A methionine sits on a helix of pyridoxamine 5'-phosphate oxidase from Bacillota, offering a flexible, greasy side chain for another protein to wrap around. This oxidase is our target, and the binder is a 64-residue helical minibinder.

Target sequence: MDEVLKFLTDNKVFYLATVNGDAPALRPFGFAMKYNNKLYFCTANTKNVYKQLKANPKMQISATSPEGKWLRLNGKAVFNTSKESQEAVLNTMPMLKNMYTVGDPTFETFYIDQADATFYDMQGNSHNVKF

Starting binder: ESLESRRRKQEFKRLLEKFSKKEIKKKGNASKKEKRQIRLEVFYALVNAYEMNEDEYQFLKRLL

Backbone model:
Amino acid sequence: MDEVLKFLTDNKVFYLATVNGDAPALRPFGFAMKYNNKLYFCTANTKNVYKQLKANPKMQISATSPEGKWLRLNGKAVFNTSKESQEAVLNTMPMLKNMYTVGDPTFETFYIDQADATFYDMQGNSHNVKF
Amino acid sequence: ESLESRRRKQEFKRLLEKFSKKEIKKKGNASKKEKRQIRLEVFYALVNAYEMNEDEYQFLKRLL
């Protein structure tokens, strides 16, 4: 997990894929954290990504480094929102305080479960971690 | 380009400028490099907080 978090954090923006009925949907994300030994993300429950993950929790993340290395992370979203998880998000990325407050009923946190991450380089090497 | 798409792009531009100015003011005496870093951090927060399509994301990214 720590290697995945470092890659996502170092490369800032990653793309999160969801299932939208029988079609894929994709959008950029900019936040990840370690919280209670899980890899957490956040969104608002008014967003399409939230509605799609509630309907089908299957997700994939893709991220690329400037050096041409990339990450493919598969798993399932589990929403687990508390004032404590909201506080952890805002402590990790204080700029999000411009958009969210602790106790905001729209502010949701979720972690990736059954995570299966593969790291690739441009020389044909890869390695895998699961968590 | 639809009117909704243009409206969303202008809102993202407005938010980027508004929150960047707010955060730069909080810093006080920010260098040119620090102002650029603050603007980047606001950008990453907006990307996460607002579900952008690729066209909107690229539009906003070009304003950095």

The binder's first two helices meet that methionine, Met95, and its neighbours Leu96, Asn98 and Met99. Helix 2 also runs past the target loop carrying Gly30 and Phe31, while the binder's next loop and helix 3 reach strands bearing the target's Arg27 and Tyr15.

All structures and outcomes here are computed predictions, and none is a measurement. Each step changes the best design so far, called the current lead.

Step 1. Does predicted binding go up, down or stay flat with leucine 40 to lysine plus valine 42 to isoleucine?

Result: Up. On helix 2, position 40 makes no lasting target contact in either form, while position 42 rests against the target's Met95 in both. Isoleucine may fit the methionine more snugly, or lysine may suit an exposed spot, but their effects cannot be separated. Both substitutions carry forward.

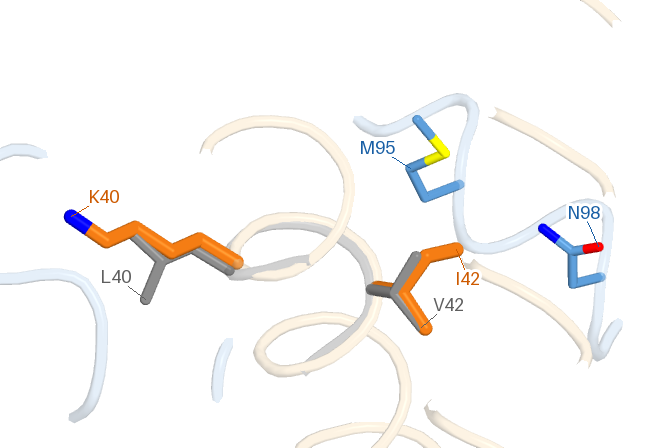
Valine 42 to isoleucine and leucine 40 to lysine, with old side chains gray, new ones orange, and the target's Met95 and Asn98 blue. Each close-up shows one of several predicted models, with close polar atoms joined by dashes; the text counts only contacts that most of the models share.

Step 2. Where does phenylalanine 19 to arginine land relative to the current lead?

Result: Far below it in predicted binding. Phe19, on helix 1, lies against the target's Asn98 and Met99. With arginine, the binder cannot be placed reliably, perhaps because a charged group is a poor cover for methionine.

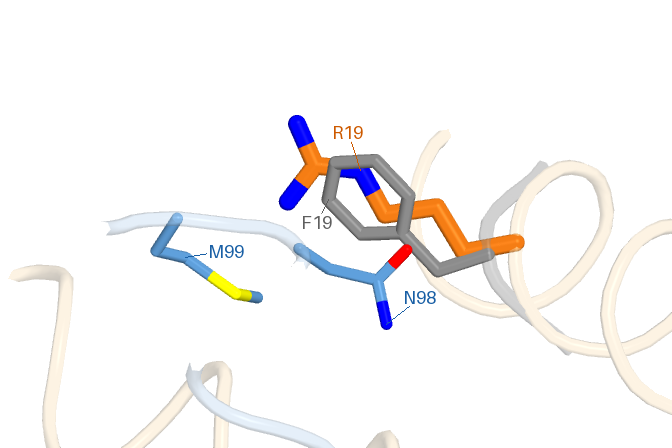
Phenylalanine 19 to arginine, beside the target's Asn98 and Met99.

Step 3. What is the impact of asparagine 48 to tyrosine together with glutamate 54 to tryptophan?

Result: Predicted binding strength decreases sharply. The binder's Asn48, on helix 2, hydrogen-bonds to the target backbone at Gly30, Phe31 and Cys42, and Glu54, on helix 3, bonds to the target's Tyr15. The variant has no trustworthy bound structure. Either bulky ring could be disrupting these polar contacts.

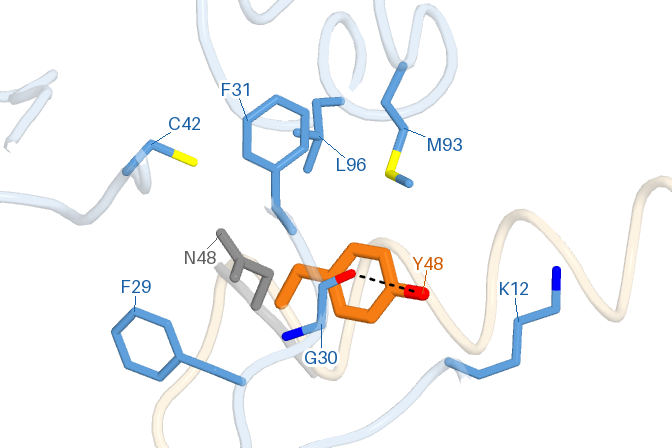
Asparagine 48 to tyrosine, among target residues including Gly30, Phe31 and Cys42.

Step 4. Judge tyrosine 57 to phenylalanine: does predicted binding drop?

Result: Yes, it drops. Both rings reach from helix 3 to the target's Val13 and Pro28, so the contacts leave the loss unexplained. The missing hydroxyl may have suited a partly water-exposed position.

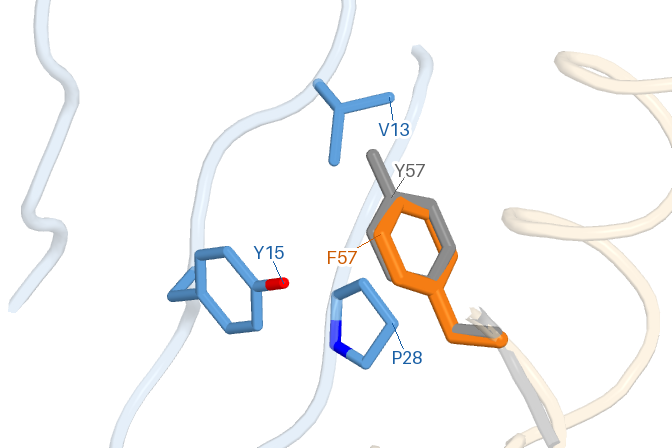
Tyrosine 57 to phenylalanine, near the target's Val13, Tyr15 and Pro28.

Step 5. Frankly, is phenylalanine 19 to valine bad news?

Result: Yes, predicted binding suffers. Valine still touches the target's Asn98 but no longer reaches Met99. The binder's Glu41 and Ala49 also lose contact with the target's Met95 and Tyr100, respectively. Being hydrophobic is apparently not enough here without the size of the ring.

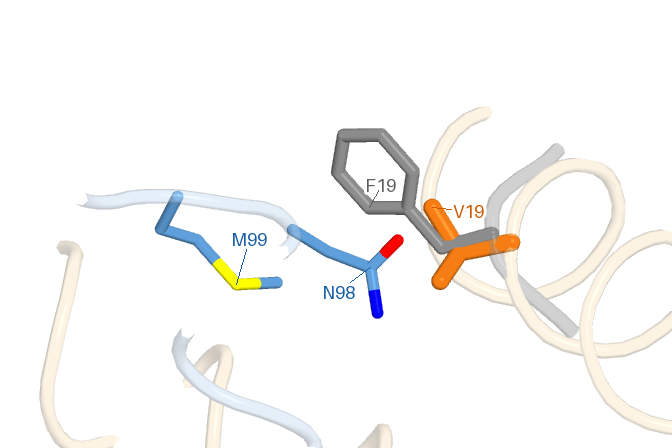
Phenylalanine 19 to valine, with the target's Asn98 and Met99.

Step 6. Up, down or flat: how does glutamate 41 to tyrosine affect predicted binding?

Result: Down, by a wide margin. This helix 2 position leans on the target's Met95 before and after, and the binder's Val47 even gains contact with the target's Val13. Nothing in these contacts accounts for so large a fall.

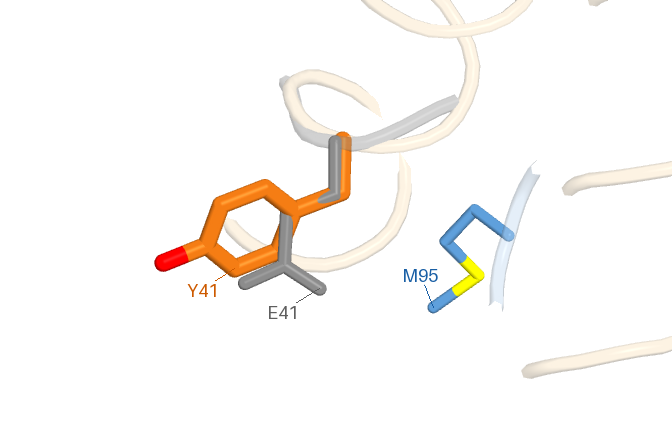
Glutamate 41 to tyrosine, next to the target's Met95.

Step 7. Where does alanine 49 to isoleucine stand against the current lead?

Result: Far below it, by prediction. Ala49, on helix 2, tucks against the target's Met99 and Tyr100. Isoleucine reaches Leu96 as well, but the binder's Glu54 stops resting against the target's Tyr15. A branched side chain in this close-fitting spot may push the binder out of position.

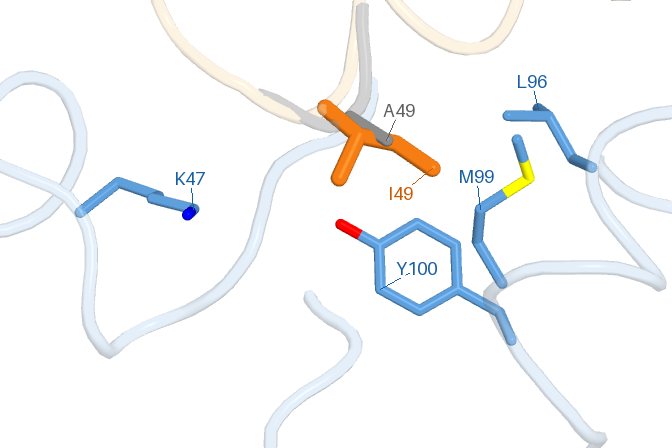
Alanine 49 to isoleucine, amid the target's Lys47, Leu96, Met99 and Tyr100.

Step 8. What do glutamate 23 to methionine and glutamate 51 to glutamine do together?

Result: Computed binding strength decreases steeply. On helix 1, position 23 keeps touching the target's Met95 but gives up its hydrogen bond to Asn98. In the binder's loop, Glu51 forms a salt bridge with the target's Arg27 and bonds to the target backbone at Asn48 and Val49. Neutral glutamine retains only the Asn48 bond. Either substitution could be responsible.

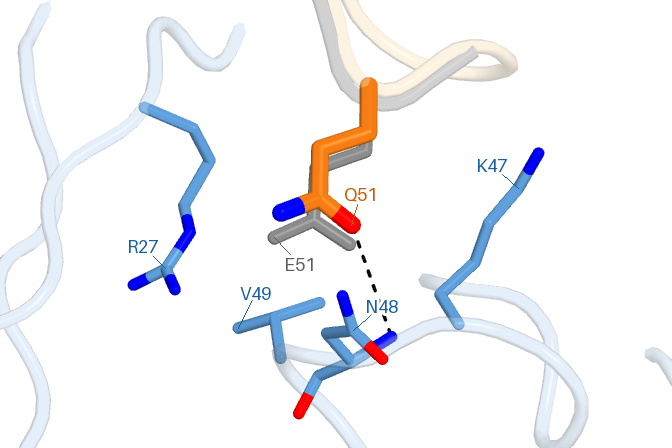
Glutamate 51 to glutamine, by the target's Arg27, Lys47, Asn48 and Val49.

Step 9. Consider alanine 49 to glutamine: does modelled binding drop?

Result: Yes, it falls. Glutamine keeps alanine's contacts with the target's Met99 and Tyr100 and adds a hydrogen bond to Tyr100. As with isoleucine, extra contact brings no benefit, which suggests that this position needs a small side chain.

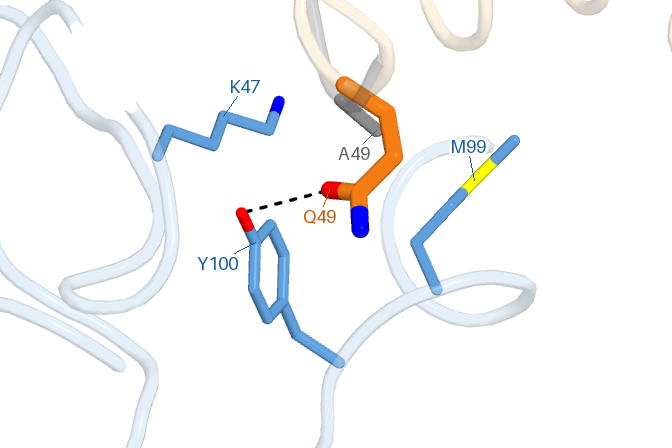
Alanine 49 to glutamine, with the target's Lys47, Met99 and Tyr100.

Step 10. Is glutamate 23 to tyrosine, paired with glutamate 54 to glutamine, bad news?

Result: Yes, predicted binding suffers badly. In the current lead, these glutamates hydrogen-bond to the target's Asn98 and Tyr15, respectively. The variant yields no dependable complex, so disruption of those bonds is only a plausible guess.

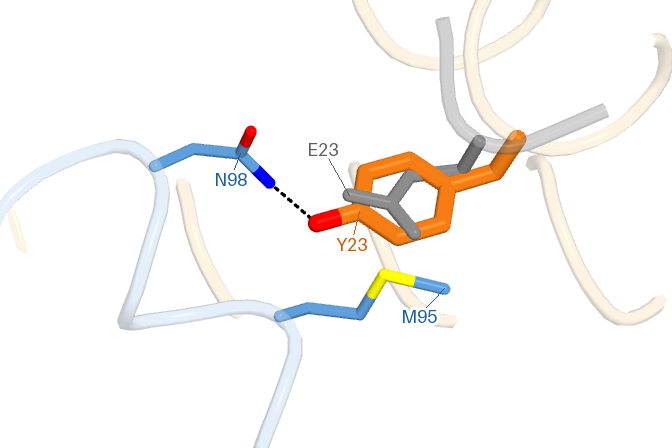
Glutamate 23 to tyrosine, near the target's Met95 and Asn98.

Step 11. Does asparagine 48 to glutamine send predicted binding up, down or leave it flat?

Result: Up. Glutamine preserves the hydrogen bonds to the target backbone at Gly30, Phe31 and Cys42, and now also nestles against Cys42 and Leu96. The binder's Val47 picks up the target's Val13, while Ala49 lets go of the target's Tyr100. One extra methylene seems to fill the site better while keeping the same amide chemistry. This variant becomes the current lead.

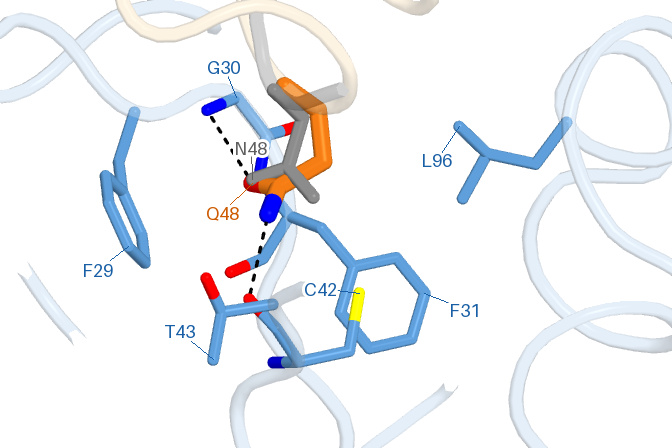
Asparagine 48 to glutamine, among target residues including Gly30, Phe31, Cys42 and Leu96.

Step 12. Where does phenylalanine 12 to leucine plus glutamate 54 to leucine land relative to the current lead?

Result: Below it in predicted binding. Position 12, on helix 1, has no persistent target contact either way. Leu54 only grazes the target's Tyr15 and cannot make glutamate's hydrogen bond. That is a likely cost, though position 12 could matter to the binder's own fold.

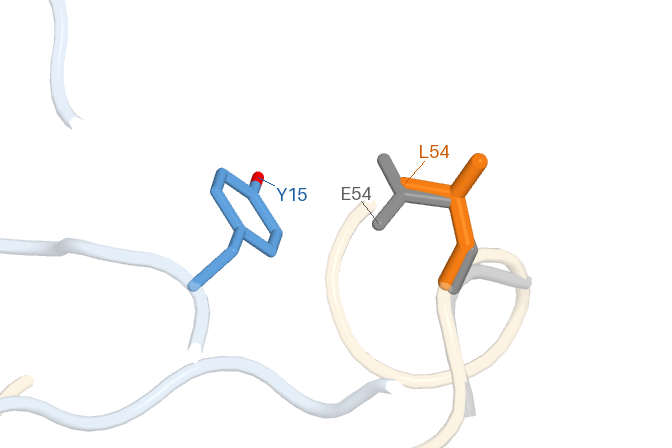
Glutamate 54 to leucine, beside the target's Tyr15.

Step 13. What impact does glutamate 23 to aspartate have?

Result: Expected binding strength decreases. Aspartate keeps the charge and the hydrogen bond to the target's Asn98 but, being a carbon shorter, loses touch with Met95. Glutamate's hydrocarbon stem appears to contribute along with its polar tip.

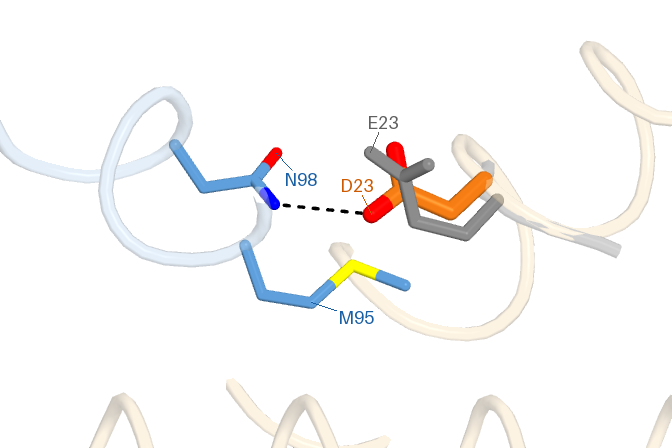
Glutamate 23 to aspartate, with the target's Met95 and Asn98.

Step 14. Judge valine 47 to phenylalanine: does predicted binding drop?

Result: Yes, it plunges. Val47, on helix 2, fits against the target's Val13, Pro28 and Phe29. The ring adds Gly30, but its binder neighbours lose target contacts: Tyr44 with Val13, Gln48 its snug fit against Gly30, and Glu51 its bond to the Val49 backbone. The pattern suggests overcrowding.

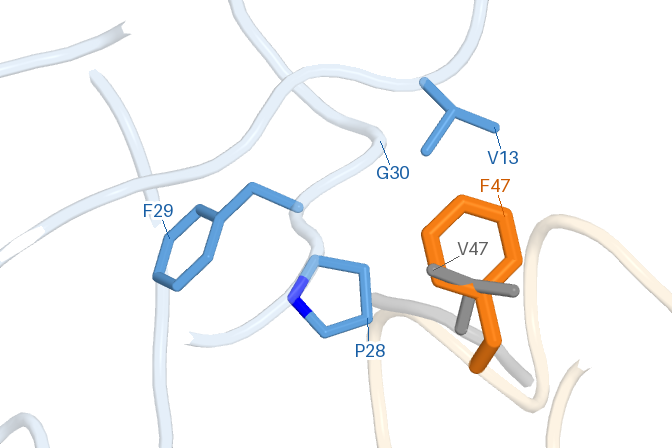
Valine 47 to phenylalanine, by the target's Val13, Pro28, Phe29 and Gly30.

Step 15. In plain terms, is phenylalanine 19 to lysine with glutamate 54 to aspartate bad news?

Result: Yes, computed binding suffers heavily. Lys19 still meets the target's Asn98 and Met99 and adds a bond to the Asn98 backbone, while the binder's Lys22 loses its own bond to Asn98. Asp54 keeps the bond to the target's Tyr15 but no longer lies against it. Charge beside a methionine, a shorter reach at 54, or both may be at fault.

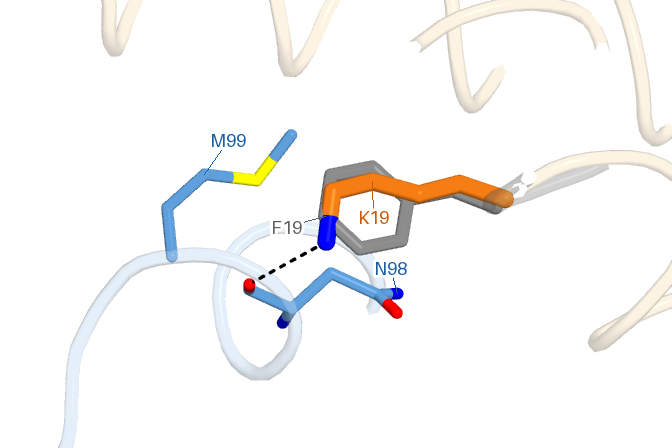
Phenylalanine 19 to lysine, next to the target's Asn98 and Met99.

Step 16. Up, down or flat: what does glutamate 51 to tyrosine do to predicted binding?

Result: Down, a long way. Tyrosine touches the target's Arg27 but forfeits the salt bridge and the bonds to the target backbone at Asn48 and Val49. The binder's Tyr57 also parts from the target's Pro28. A carboxylate can pair with arginine while accepting backbone hydrogen bonds, which is probably why it suits this spot.

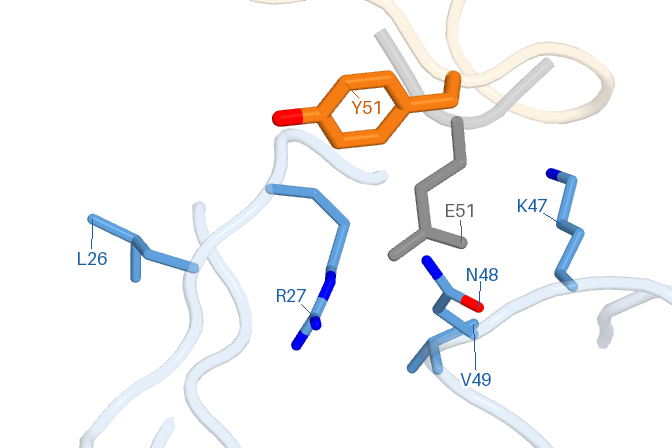
Glutamate 51 to tyrosine, near target residues including Arg27, Asn48 and Val49.

Step 17. How does glutamate 41 to tryptophan plus glutamate 54 to asparagine compare with the current lead?

Result: It lands far below in predicted binding. Trp41 touches the target's Met95, as glutamate does. Asn54 holds the hydrogen bond to the target's Tyr15 without glutamate's close packing. The loss echoes the aromatic substitution at position 41 in step 6, but the blame cannot be divided here.

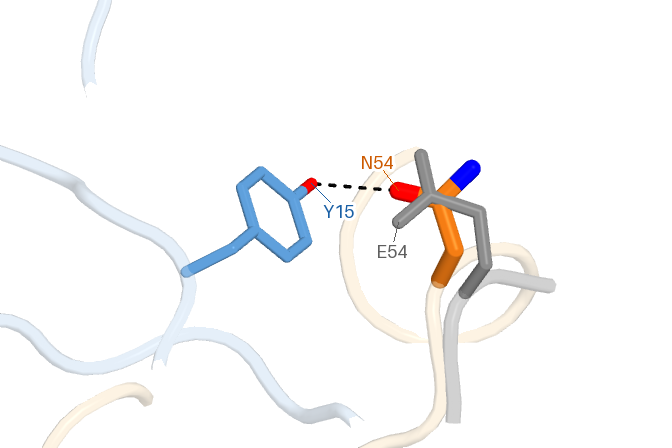
Glutamate 54 to asparagine, with the target's Tyr15.

Step 18. What is the impact of isoleucine 42 to phenylalanine with methionine 52 to leucine?

Result: Predicted binding strength decreases greatly. Loop position 52 only brushes the target's Arg27 and Pro28 in either form. Position 42 stays on the target's Met95, but the binder's Lys22 and Glu23 lose their bonds to the target's Asn98, and Ala45 separates from the target's Leu96. The larger ring may wedge this region apart, although a contribution from leucine cannot be excluded.

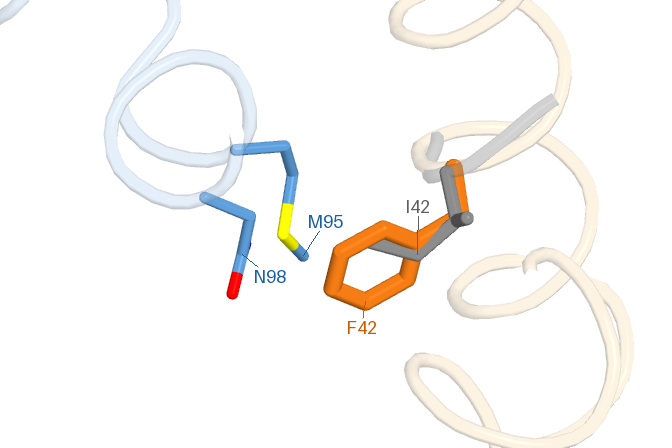
Isoleucine 42 to phenylalanine, beside the target's Met95 and Asn98.

The best design overall comes from step 11 and combines leucine 40 to lysine, valine 42 to isoleucine and asparagine 48 to glutamine. It is predicted to bind far better than the starting design, and its interface is modelled with confidence.

Final binder: ESLESRRRKQEFKRLLEKFSKKEIKKKGNASKKEKRQIRKEIFYALVQAYEMNEDEYQFLKRLL

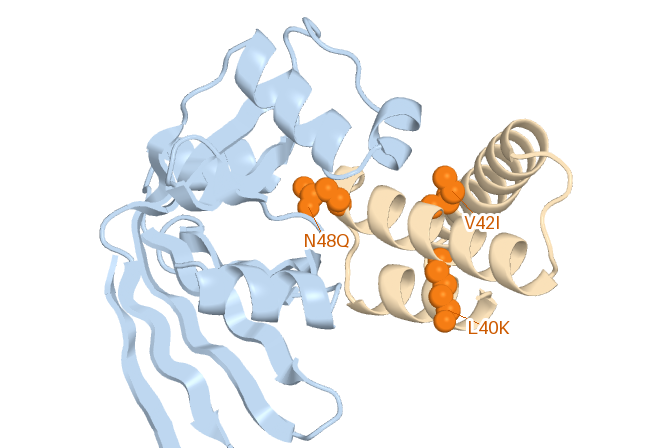
The final complex, with the target pale blue, the binder pale orange and the side chains that differ from the start as orange spheres.

So what does this target want from a binder? The predictions favor well-placed polar side chains: glutamine at binder position 48 to bond with the target backbone at Gly30, Phe31 and Cys42, and glutamate at 51 to meet the target's Arg27 and nearby backbone. Glutamate also looks preferable at 54, facing the target's Tyr15, though it is never changed alone.

Around the target's Met95, Asn98 and Met99, the predictions favor phenylalanine at binder position 19 and the full length of glutamate at 23. Isoleucine fits at 42, with its benefit seen only alongside lysine at 40. Against the target's Val13 and Pro28, they favor compact valine at 47 and tyrosine over phenylalanine at 57.

They argue against positive charge or a small side chain at 19, losing the carboxylate at 51, enlarging alanine at 49, and aromatic rings at 41 or 47, and possibly at 42 and 48. Added bulk often gains a contact locally while costing others nearby, so a larger side chain looks most promising when it keeps the existing hydrogen bonds intact.